The target is an antitoxin of the prevent-host-death family, from a type II toxin-antitoxin system in Acidobacteriota. Its site spans strand residues, a neighbouring helical surface and nearby loops, and the binder is a nanobody.

Target sequence: MADHVIHISEAEAASTFADVLARVRAGAEVVIESGKLPVAVIHAPAPPRYLRVHCTLARGLDSGHGC

Starting nanobody: QVQLQESGGGLVQAGGSLRLSCAASGRTSSIKAMGWFRQAPGKEREFVAAIVLRSGYTYDADSVKGRFAISRDNAKNTVYLQMNSLKPEDTAVYYCAALLDPFISYEDDFWDYWGQGTQVTVSS

Folding the sequences together gives this model.
């Protein structure tokens, strides 16, 4: 499925937040708009980067996990 | 099962104004949003403006913000595009489009129904 950006007003999103989440689960990026401005973006969480690359460079010094 | 009919296009001098209309017929109760796209010669069709019919919330492309205003008359199943301060680069075929849900896409291939288009020509 191709990612695409869709827009919905704050009021509309509040009335049907389950539909907002359904669009996000289907791969869309949902921009919430209020007062003619984008105020939030909802998209799927990124996979945790350090879980995929066993190097925890930012945390290695504090927790002892260096590369 | 939805038909869209544009009107109001024509020739206008730079700095002038024009108002486009788009009347919907058929199963109009299924339409949640309507909008306008335009296509200039040699260019891709681009988003201009949209309105969510229930709430009246509007979206405008940056290139027309402050100059164009979309509005609706739900009793007539009609939307309007008021175009002010027209420039030669606004010359294009303007298309009315309709969506069956209130999530607005700026990409034309996500819209459900289309009119045949109306020509707007802005002379310098």
């Amino acid at each position: 499925m191709a990612d695409h950006v869709i827009h919905i007003s704050e009021a509309e999103a509040a009335s049907t937040f389950a539909d907002v989440l359904a669009r996000v689960r289907a791969g869309a990026e949902v921009v919430i708009e209020s007062g003619k401005l984008p105020v939030a973006v909802i998209h799927a969480p990124a996979p945790p980067r350090y879980l995929r690359v066993h190097c925890t460079l930012a945390r290695g010094l504090d927790s002892g996990h260096g590369c | 099962q939805v038909q869209l009919q544009e009107s109001g296009g024509g020739l206008v001098q730079a700095g002038g104004s024009l108002r486009l209309s788009c009347a919907a017929s058929g199963r109009t109760s299924s339409i949640k949003a309507m909008g306008w796209f335009r296509q200039a010669p040699g260019k891709e069709r681009e988003f201009v403006a949209a309105i969510v019919l229930r709430s009246g919330y509007t979206y405008d492309a940056d290139s027309v913000k402050g100059r164009f205003a979309i509005s609706r008359d739900n009793a007539k199943n009609t939307v309007y595009l008021q175009m002010n301060s027209l420039k030669p680069e606004d010359t294009a075929v303007y298309y009315c489009a309709a969506l069956l849900d209130p999530f607005i896409s700026y990409e034309d291939d996500f819209w459900d129904y289309w009119g045949q288009g109306t020509q707007v020509t802005v002379s310098s």

Numbering runs sequentially along each chain, without an antibody scheme. All structures and outcomes here are computer predictions, not laboratory measurements.

At the start, the binder's CDR2 loop lies against target H7, S9, E12, E33 and K36, while CDR3 reaches from target H4 to R23. Each trial makes replacements in the parent, the best binder so far.

## Trial 1: Positions 100 and 112

In CDR3, neither L100 nor D112 has a steady target contact. If you tried L100N and D112N, what would you anticipate for binding?

A predicted improvement, and this becomes the parent. Neither asparagine holds a contact, but binder F103 now also packs against target V30, and binder F110 against target I6. The effect may be indirect, through the shape of the loop.

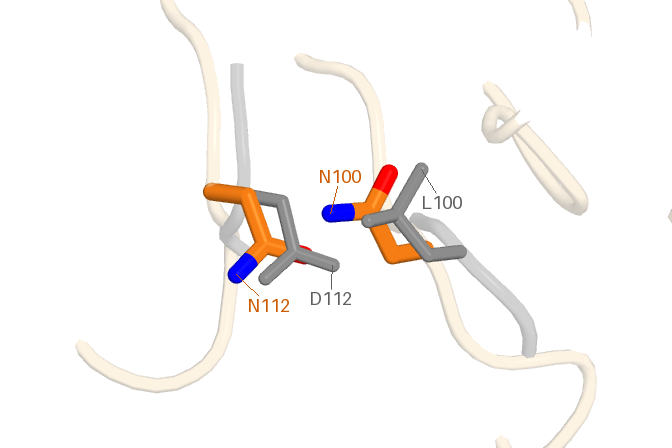
L100N and D112N, with old side chains gray and new ones orange; no target residue, blue in other close-ups, is near enough to draw. Dashes in these pictures mark polar contacts in a single prediction; some don't hold up in repeat predictions, and the text doesn't count them.

## Trial 2: Positions 57 and 106

Binder Y57 rests on target S9 and E33 and hydrogen-bonds to the K36 backbone, while binder Y106 lies against target H7. Are Y57R and Y106F a good idea or a bad one?

A bad one: predicted binding drops, and the parent stays. F106 keeps its contact and R57 forms a salt bridge with target E33, but binder Y57's backbone bond is gone, as is binder Y59's to target S9. An exposed charge pair may not repay those losses.

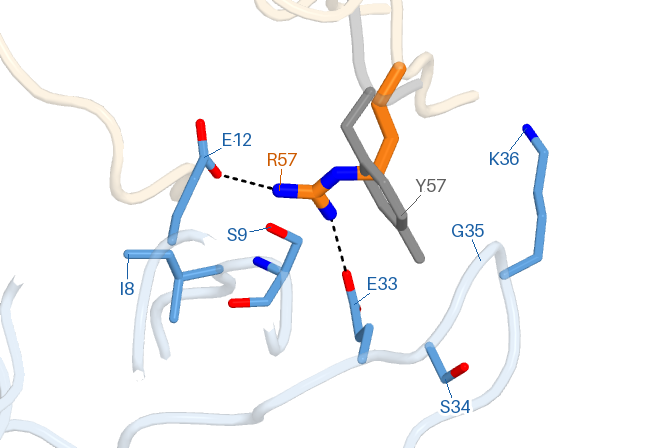
Y57R beside target S9, E33 and K36.

## Trial 3: Positions 57, 59 and 106

Binder Y59 packs against target H7 and E33 and bonds to the S9 backbone. With Y57W, Y59M and Y106F, is binding tighter, looser or the same?

About the same in the model, so the parent stays. W57 spreads over target H7, I8, S9, E33 and G35, bonding to the G35 backbone, while M59 and F106 touch only target H7. The larger ring may make up for what methionine gives away.

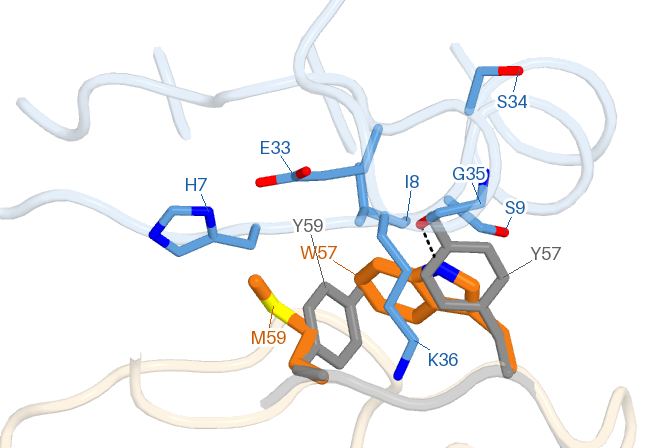
Y57W and Y59M near target H7, S9, E33 and G35.

## Trial 4: Positions 57, 104 and 107

Binder I104 makes a backbone-to-backbone hydrogen bond with target H7, and binder E107 grazes target D3. Would binding suffer with Y57R, I104T and E107D?

Yes, severely, the model predicts. It cannot place this binder reliably, so the parent stays. Threonine could make the same backbone bond, but isoleucine's greasy side chain may help shape the loop.

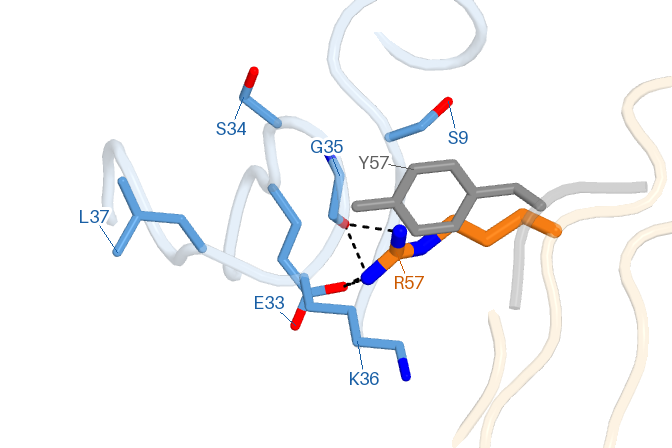
Y57R near target S9, E33 and K36.

## Trial 5: Positions 103, 104 and 110

Binder F103 nestles among target I6, I8, D19, V20, R23 and V30, and binder F110 lies on target D3 and I6. What would you anticipate from F103R, I104L and F110G?

A steep predicted decline, with no trustworthy arrangement of the complex. The parent stays. Arginine would bring charge into a largely hydrophobic pocket beside positive target R23, a plausible cause, though the other replacements may contribute.

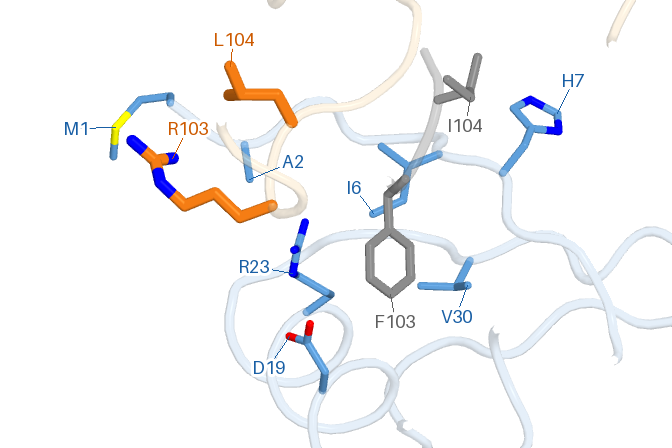
F103R and I104L laid onto the parent's pose, near target I6, H7, D19 and R23.

## Trial 6: Positions 54, 102 and 110

Binder R54, which began in a salt bridge with target E12, has no steady contact in this parent. Binder P102 brushes target H7 and E12, and binder F110 still lies on target D3 and I6. R54S, P102I and F110D: good idea or bad?

Good: predicted affinity rises, and all three enter the parent. S54 grazes target E12, I102 packs against target I8, and D110 rests on target H4 and hydrogen-bonds to it. Hydrophobic contact beside the pocket and a polar partner for histidine could both help, but the credit cannot be divided.

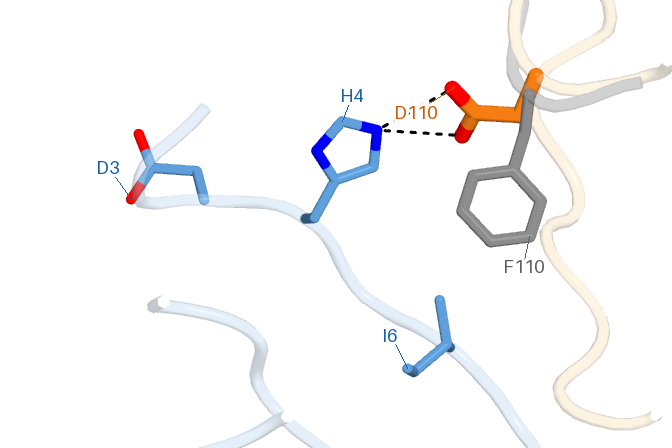
F110D beside target D3, H4 and I6.

## Trial 7: Positions 107 and 109

Binder E107 and D109 have no lasting contact with the target. What is your verdict on E107D and D109G: tighter, looser or the same?

Much the same by prediction, and the parent is kept. The new residues also stay clear of the target, which probably explains why a shorter side chain and a lost charge are tolerated.

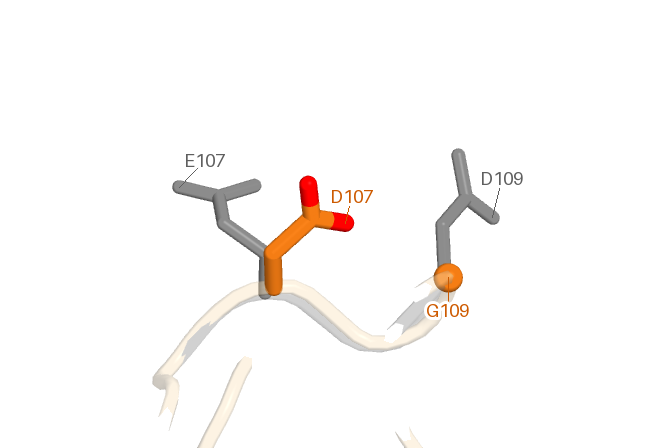
E107D and D109G, with no target residue close enough to draw.

## Trial 8: Positions 54 and 101

Binder S54 lightly touches target E12, and binder D101 forms a salt bridge with target R23. Would S54R and D101W hurt binding?

Yes, predicted binding suffers, and the parent stays. R54 finds no steady partner and W101 only skims target R23. Binder V52 and I102 gain packing on target E12, but that apparently cannot offset the lost salt bridge.

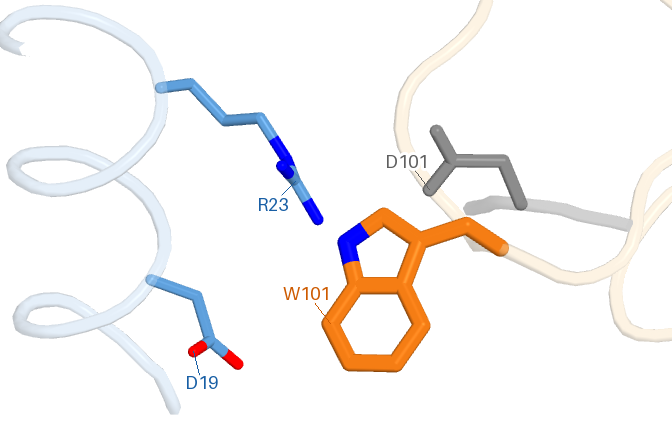
D101W beside target D19 and R23.

## Trial 9: Positions 52 and 110

Binder V52 just reaches target E12, while binder D110 hydrogen-bonds to target H4. What would you expect of V52M and D110E?

A decline in computed binding, so neither is kept. M52 adds no real contact, E110 merely brushes target H4, and binder S55 loses its hydrogen bond to target E12. Glutamate keeps the charge but may be too long to position it well.

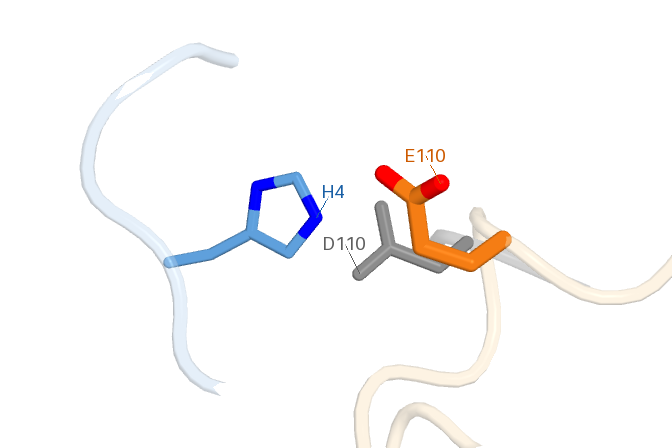
D110E beside target H4.

## Trial 10: Positions 100, 102 and 110

Binder N100 has no steady contact, while binder I102 packs on target I8 and binder D110 bonds to target H4. Is it a good idea to restore the starting residues with N100L, I102P and D110F?

No, predicted binding falls sharply, and the parent stays. L100 makes no steady contact, P102 lies against target E12 instead of I8, and F110 touches target H4 without a hydrogen bond. This suggests that the three parent residues matter as a group.

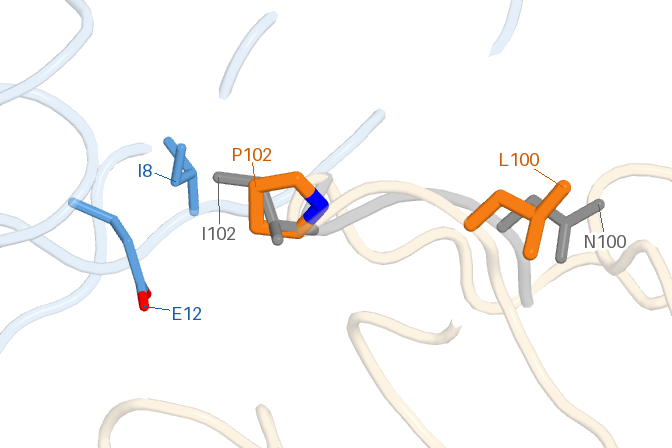
I102P and N100L, with target I8 and E12.

## Trial 11: Positions 55, 59 and 103

Binder S55 bonds to target E12, binder Y59 now covers target H7, I8 and E33, and binder F103 fills its pocket. Tighter, looser or the same with S55T, Y59G and F103L?

Far looser by prediction, with no dependable placement, so the parent stays. Glycine removes one aromatic ring and leucine shrinks the other side chain, probably weakening both loops' hold at once.

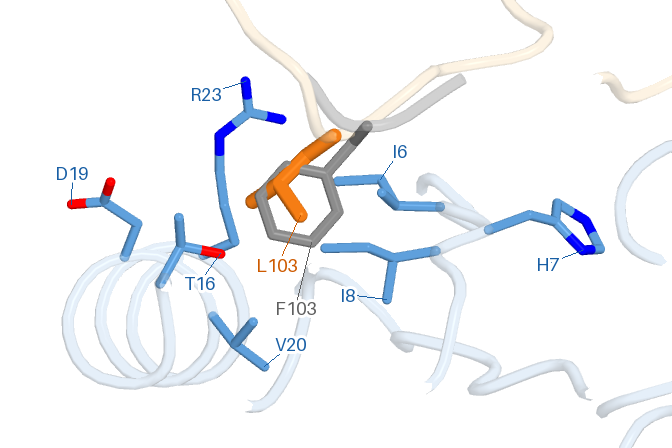
F103L among target I6, I8, V20 and R23.

## Trial 12: Positions 57, 103 and 110

Binder Y57 lies on target S9 and E33, binder F103 occupies the pocket, and binder D110 bonds to target H4. Would binding suffer with Y57M, F103L and D110N?

Yes, the predicted loss is large, and the model settles on no convincing complex. The parent stays. F103L recurs, hinting that hydrophobicity alone is not enough here, though it again has company.

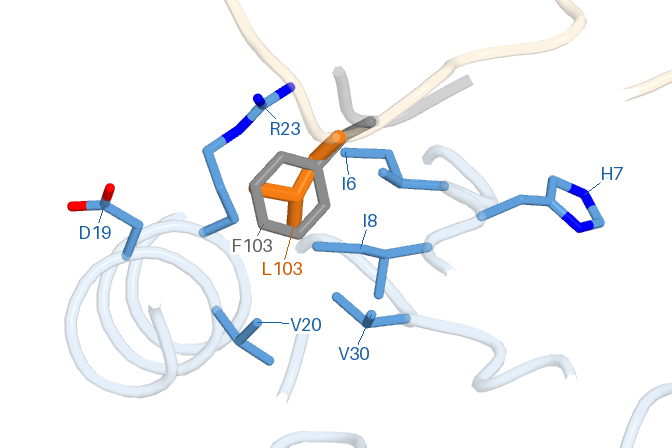
F103L near target I6, I8, V20 and V30.

## Trial 13: Positions 54 and 57

Binder S54 sits at the edge of target E12, and binder Y57 against target E33. What would you anticipate from S54R and Y57R near these acidic residues?

A predicted decline, leaving the parent in place. R54 again finds no steady partner. R57 pairs with target E33 and bonds to the backbone of G35 instead of K36. Opposite charges need not help, perhaps because flexible arginines are costly to pin down and strip of water.

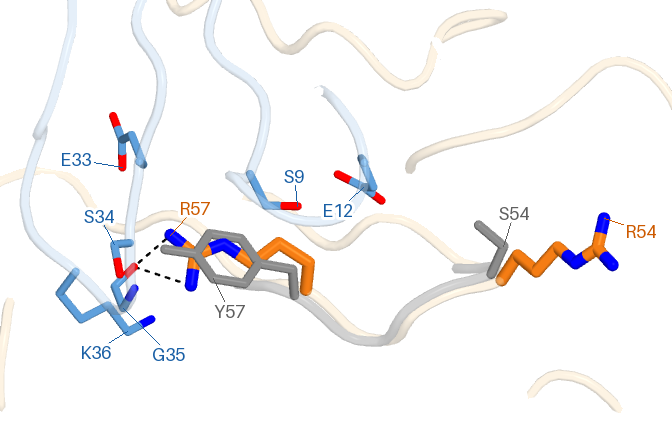
Y57R and S54R near target E12, E33 and G35.

## Trial 14: Positions 52 and 103

Binder V52 has only a glancing contact with target E12, whereas binder F103 is surrounded by target side chains. Are V52R and F103Q a good idea?

No, predicted binding drops steeply, no reliable pose emerges, and the parent stays. Polar glutamine seems a poor match for the pocket's isoleucines and valines, although R52 could share the blame.

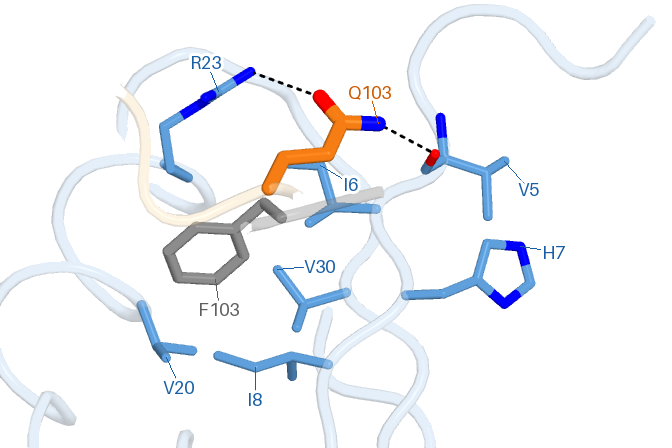
F103Q among target I6, I8, V20 and V30.

## Trial 15: Positions 59 and 102

Binder Y59 covers target H7, I8 and E33 and bonds to the S9 backbone, while binder I102 touches target I8. What is your verdict on Y59E and I102Y?

Much looser in the model, so the parent stays. Y102 gains hydrogen bonds to target T16 and D19, but E59 puts a negative charge near target E33. Binder S55 and Y57 also lose their hydrogen bonds, suggesting that repulsion unsettles CDR2.

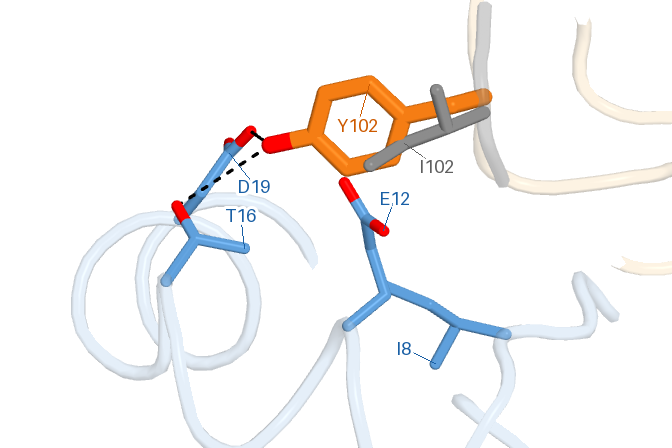
I102Y beside target I8, E12, T16 and D19.

## Trial 16: Positions 57 and 106

Binder Y57 packs against target S9 and E33, and binder Y106 against target H7. Would Y57R and Y106D harm binding?

Yes, the computed loss is large, and the parent stays. R57 contacts target S9 and G35 with no salt bridge, and D106 leaves target H7, only grazing V5. The milder decline when Y57R accompanied Y106F, in an earlier parent, suggests that a ring matters at 106.

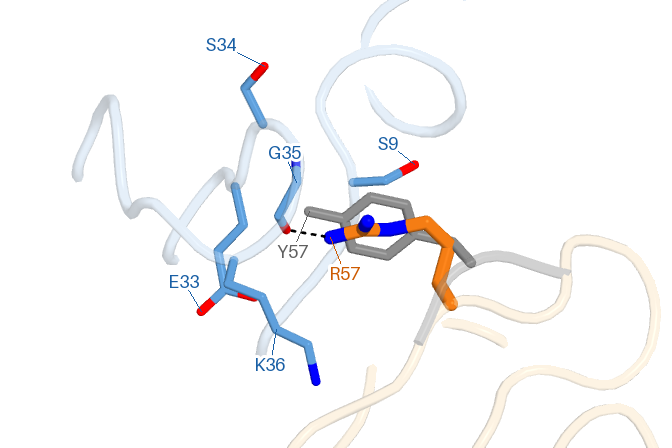
Y57R near target S9, E33 and G35.

## Trial 17: Positions 59, 104 and 105

Binder Y59 and I104 bond to the target backbone at S9 and H7 respectively, and binder S105 brushes target V5 and I6. What would you anticipate from Y59L, I104N and S105I?

A large predicted decline, with the binder's position left uncertain, so the parent stays. Leucine lacks tyrosine's hydroxyl, and the other two replacements may distort CDR3 where it meets the strand.

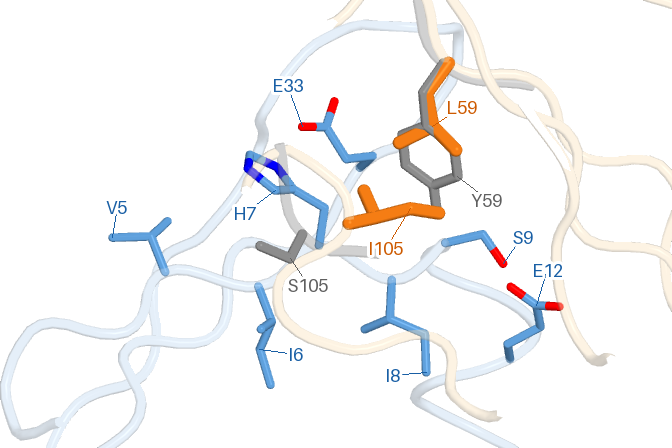
Y59L and S105I laid onto the parent's pose, near target V5, I6, H7 and E33.

## Trial 18: Positions 54, 104 and 106

Binder S54 grazes target E12, while binder I104 and Y106 both engage target H7. S54Y, I104S and Y106N: good idea or bad?

Bad: predicted binding falls steeply, no credible pose appears, and the parent stays. Two smaller, polar side chains may leave the contact with target H7 poorly supported.

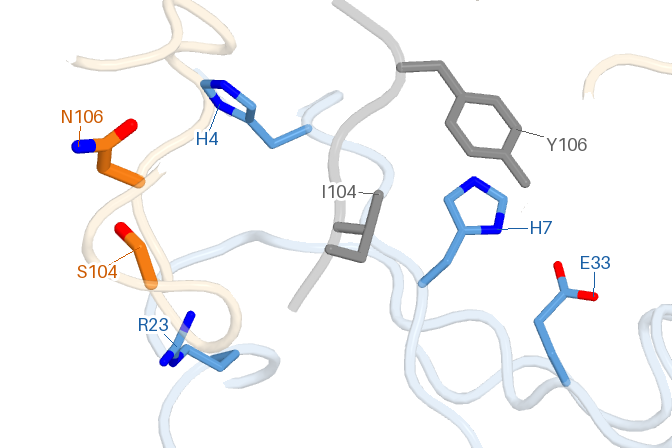
I104S and Y106N laid onto the parent's pose, near target H4, H7, R23 and E33.

## What the target wants

The best design comes from trial 6 and carries R54S, L100N, P102I, F110D and D112N. It is predicted to bind far better than the start, with moderate confidence in the modelled interface.

Final nanobody: QVQLQESGGGLVQAGGSLRLSCAASGRTSSIKAMGWFRQAPGKEREFVAAIVLSSGYTYDADSVKGRFAISRDNAKNTVYLQMNSLKPEDTAVYYCAALNDIFISYEDDDWNYWGQGTQVTVSS

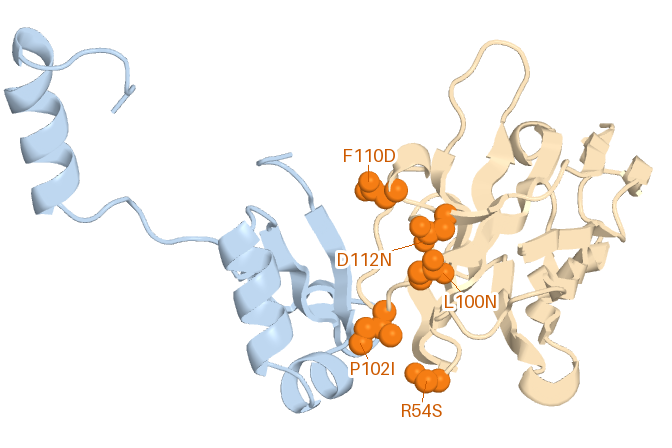
The final complex, target pale blue and binder pale orange, with side chains that differ from the start as orange spheres.

The predictions favor phenylalanine at binder 103, in the pocket lined by target I6, I8, V20 and V30, with hydrophobic I102 beside it. They favor isoleucine at binder 104, whose backbone bonds to target H7, and an aromatic ring at 106. In CDR2, they favor tyrosines at 57 and 59, although tryptophan and methionine there are tolerated together, alongside F106.

Around this core, the favored polar pairs are binder D101 with target R23, binder D110 with target H4, binder S55 with target E12, and binder T58 and D60, untested here, with target K36. Binder 107 and 109 appear more forgiving.

The predictions argue against replacing binder F103 or I104, putting arginine at 54 or 57, or placing an acid at 59 near target E33. Because every trial combines replacements, each of these single-position preferences remains an inference.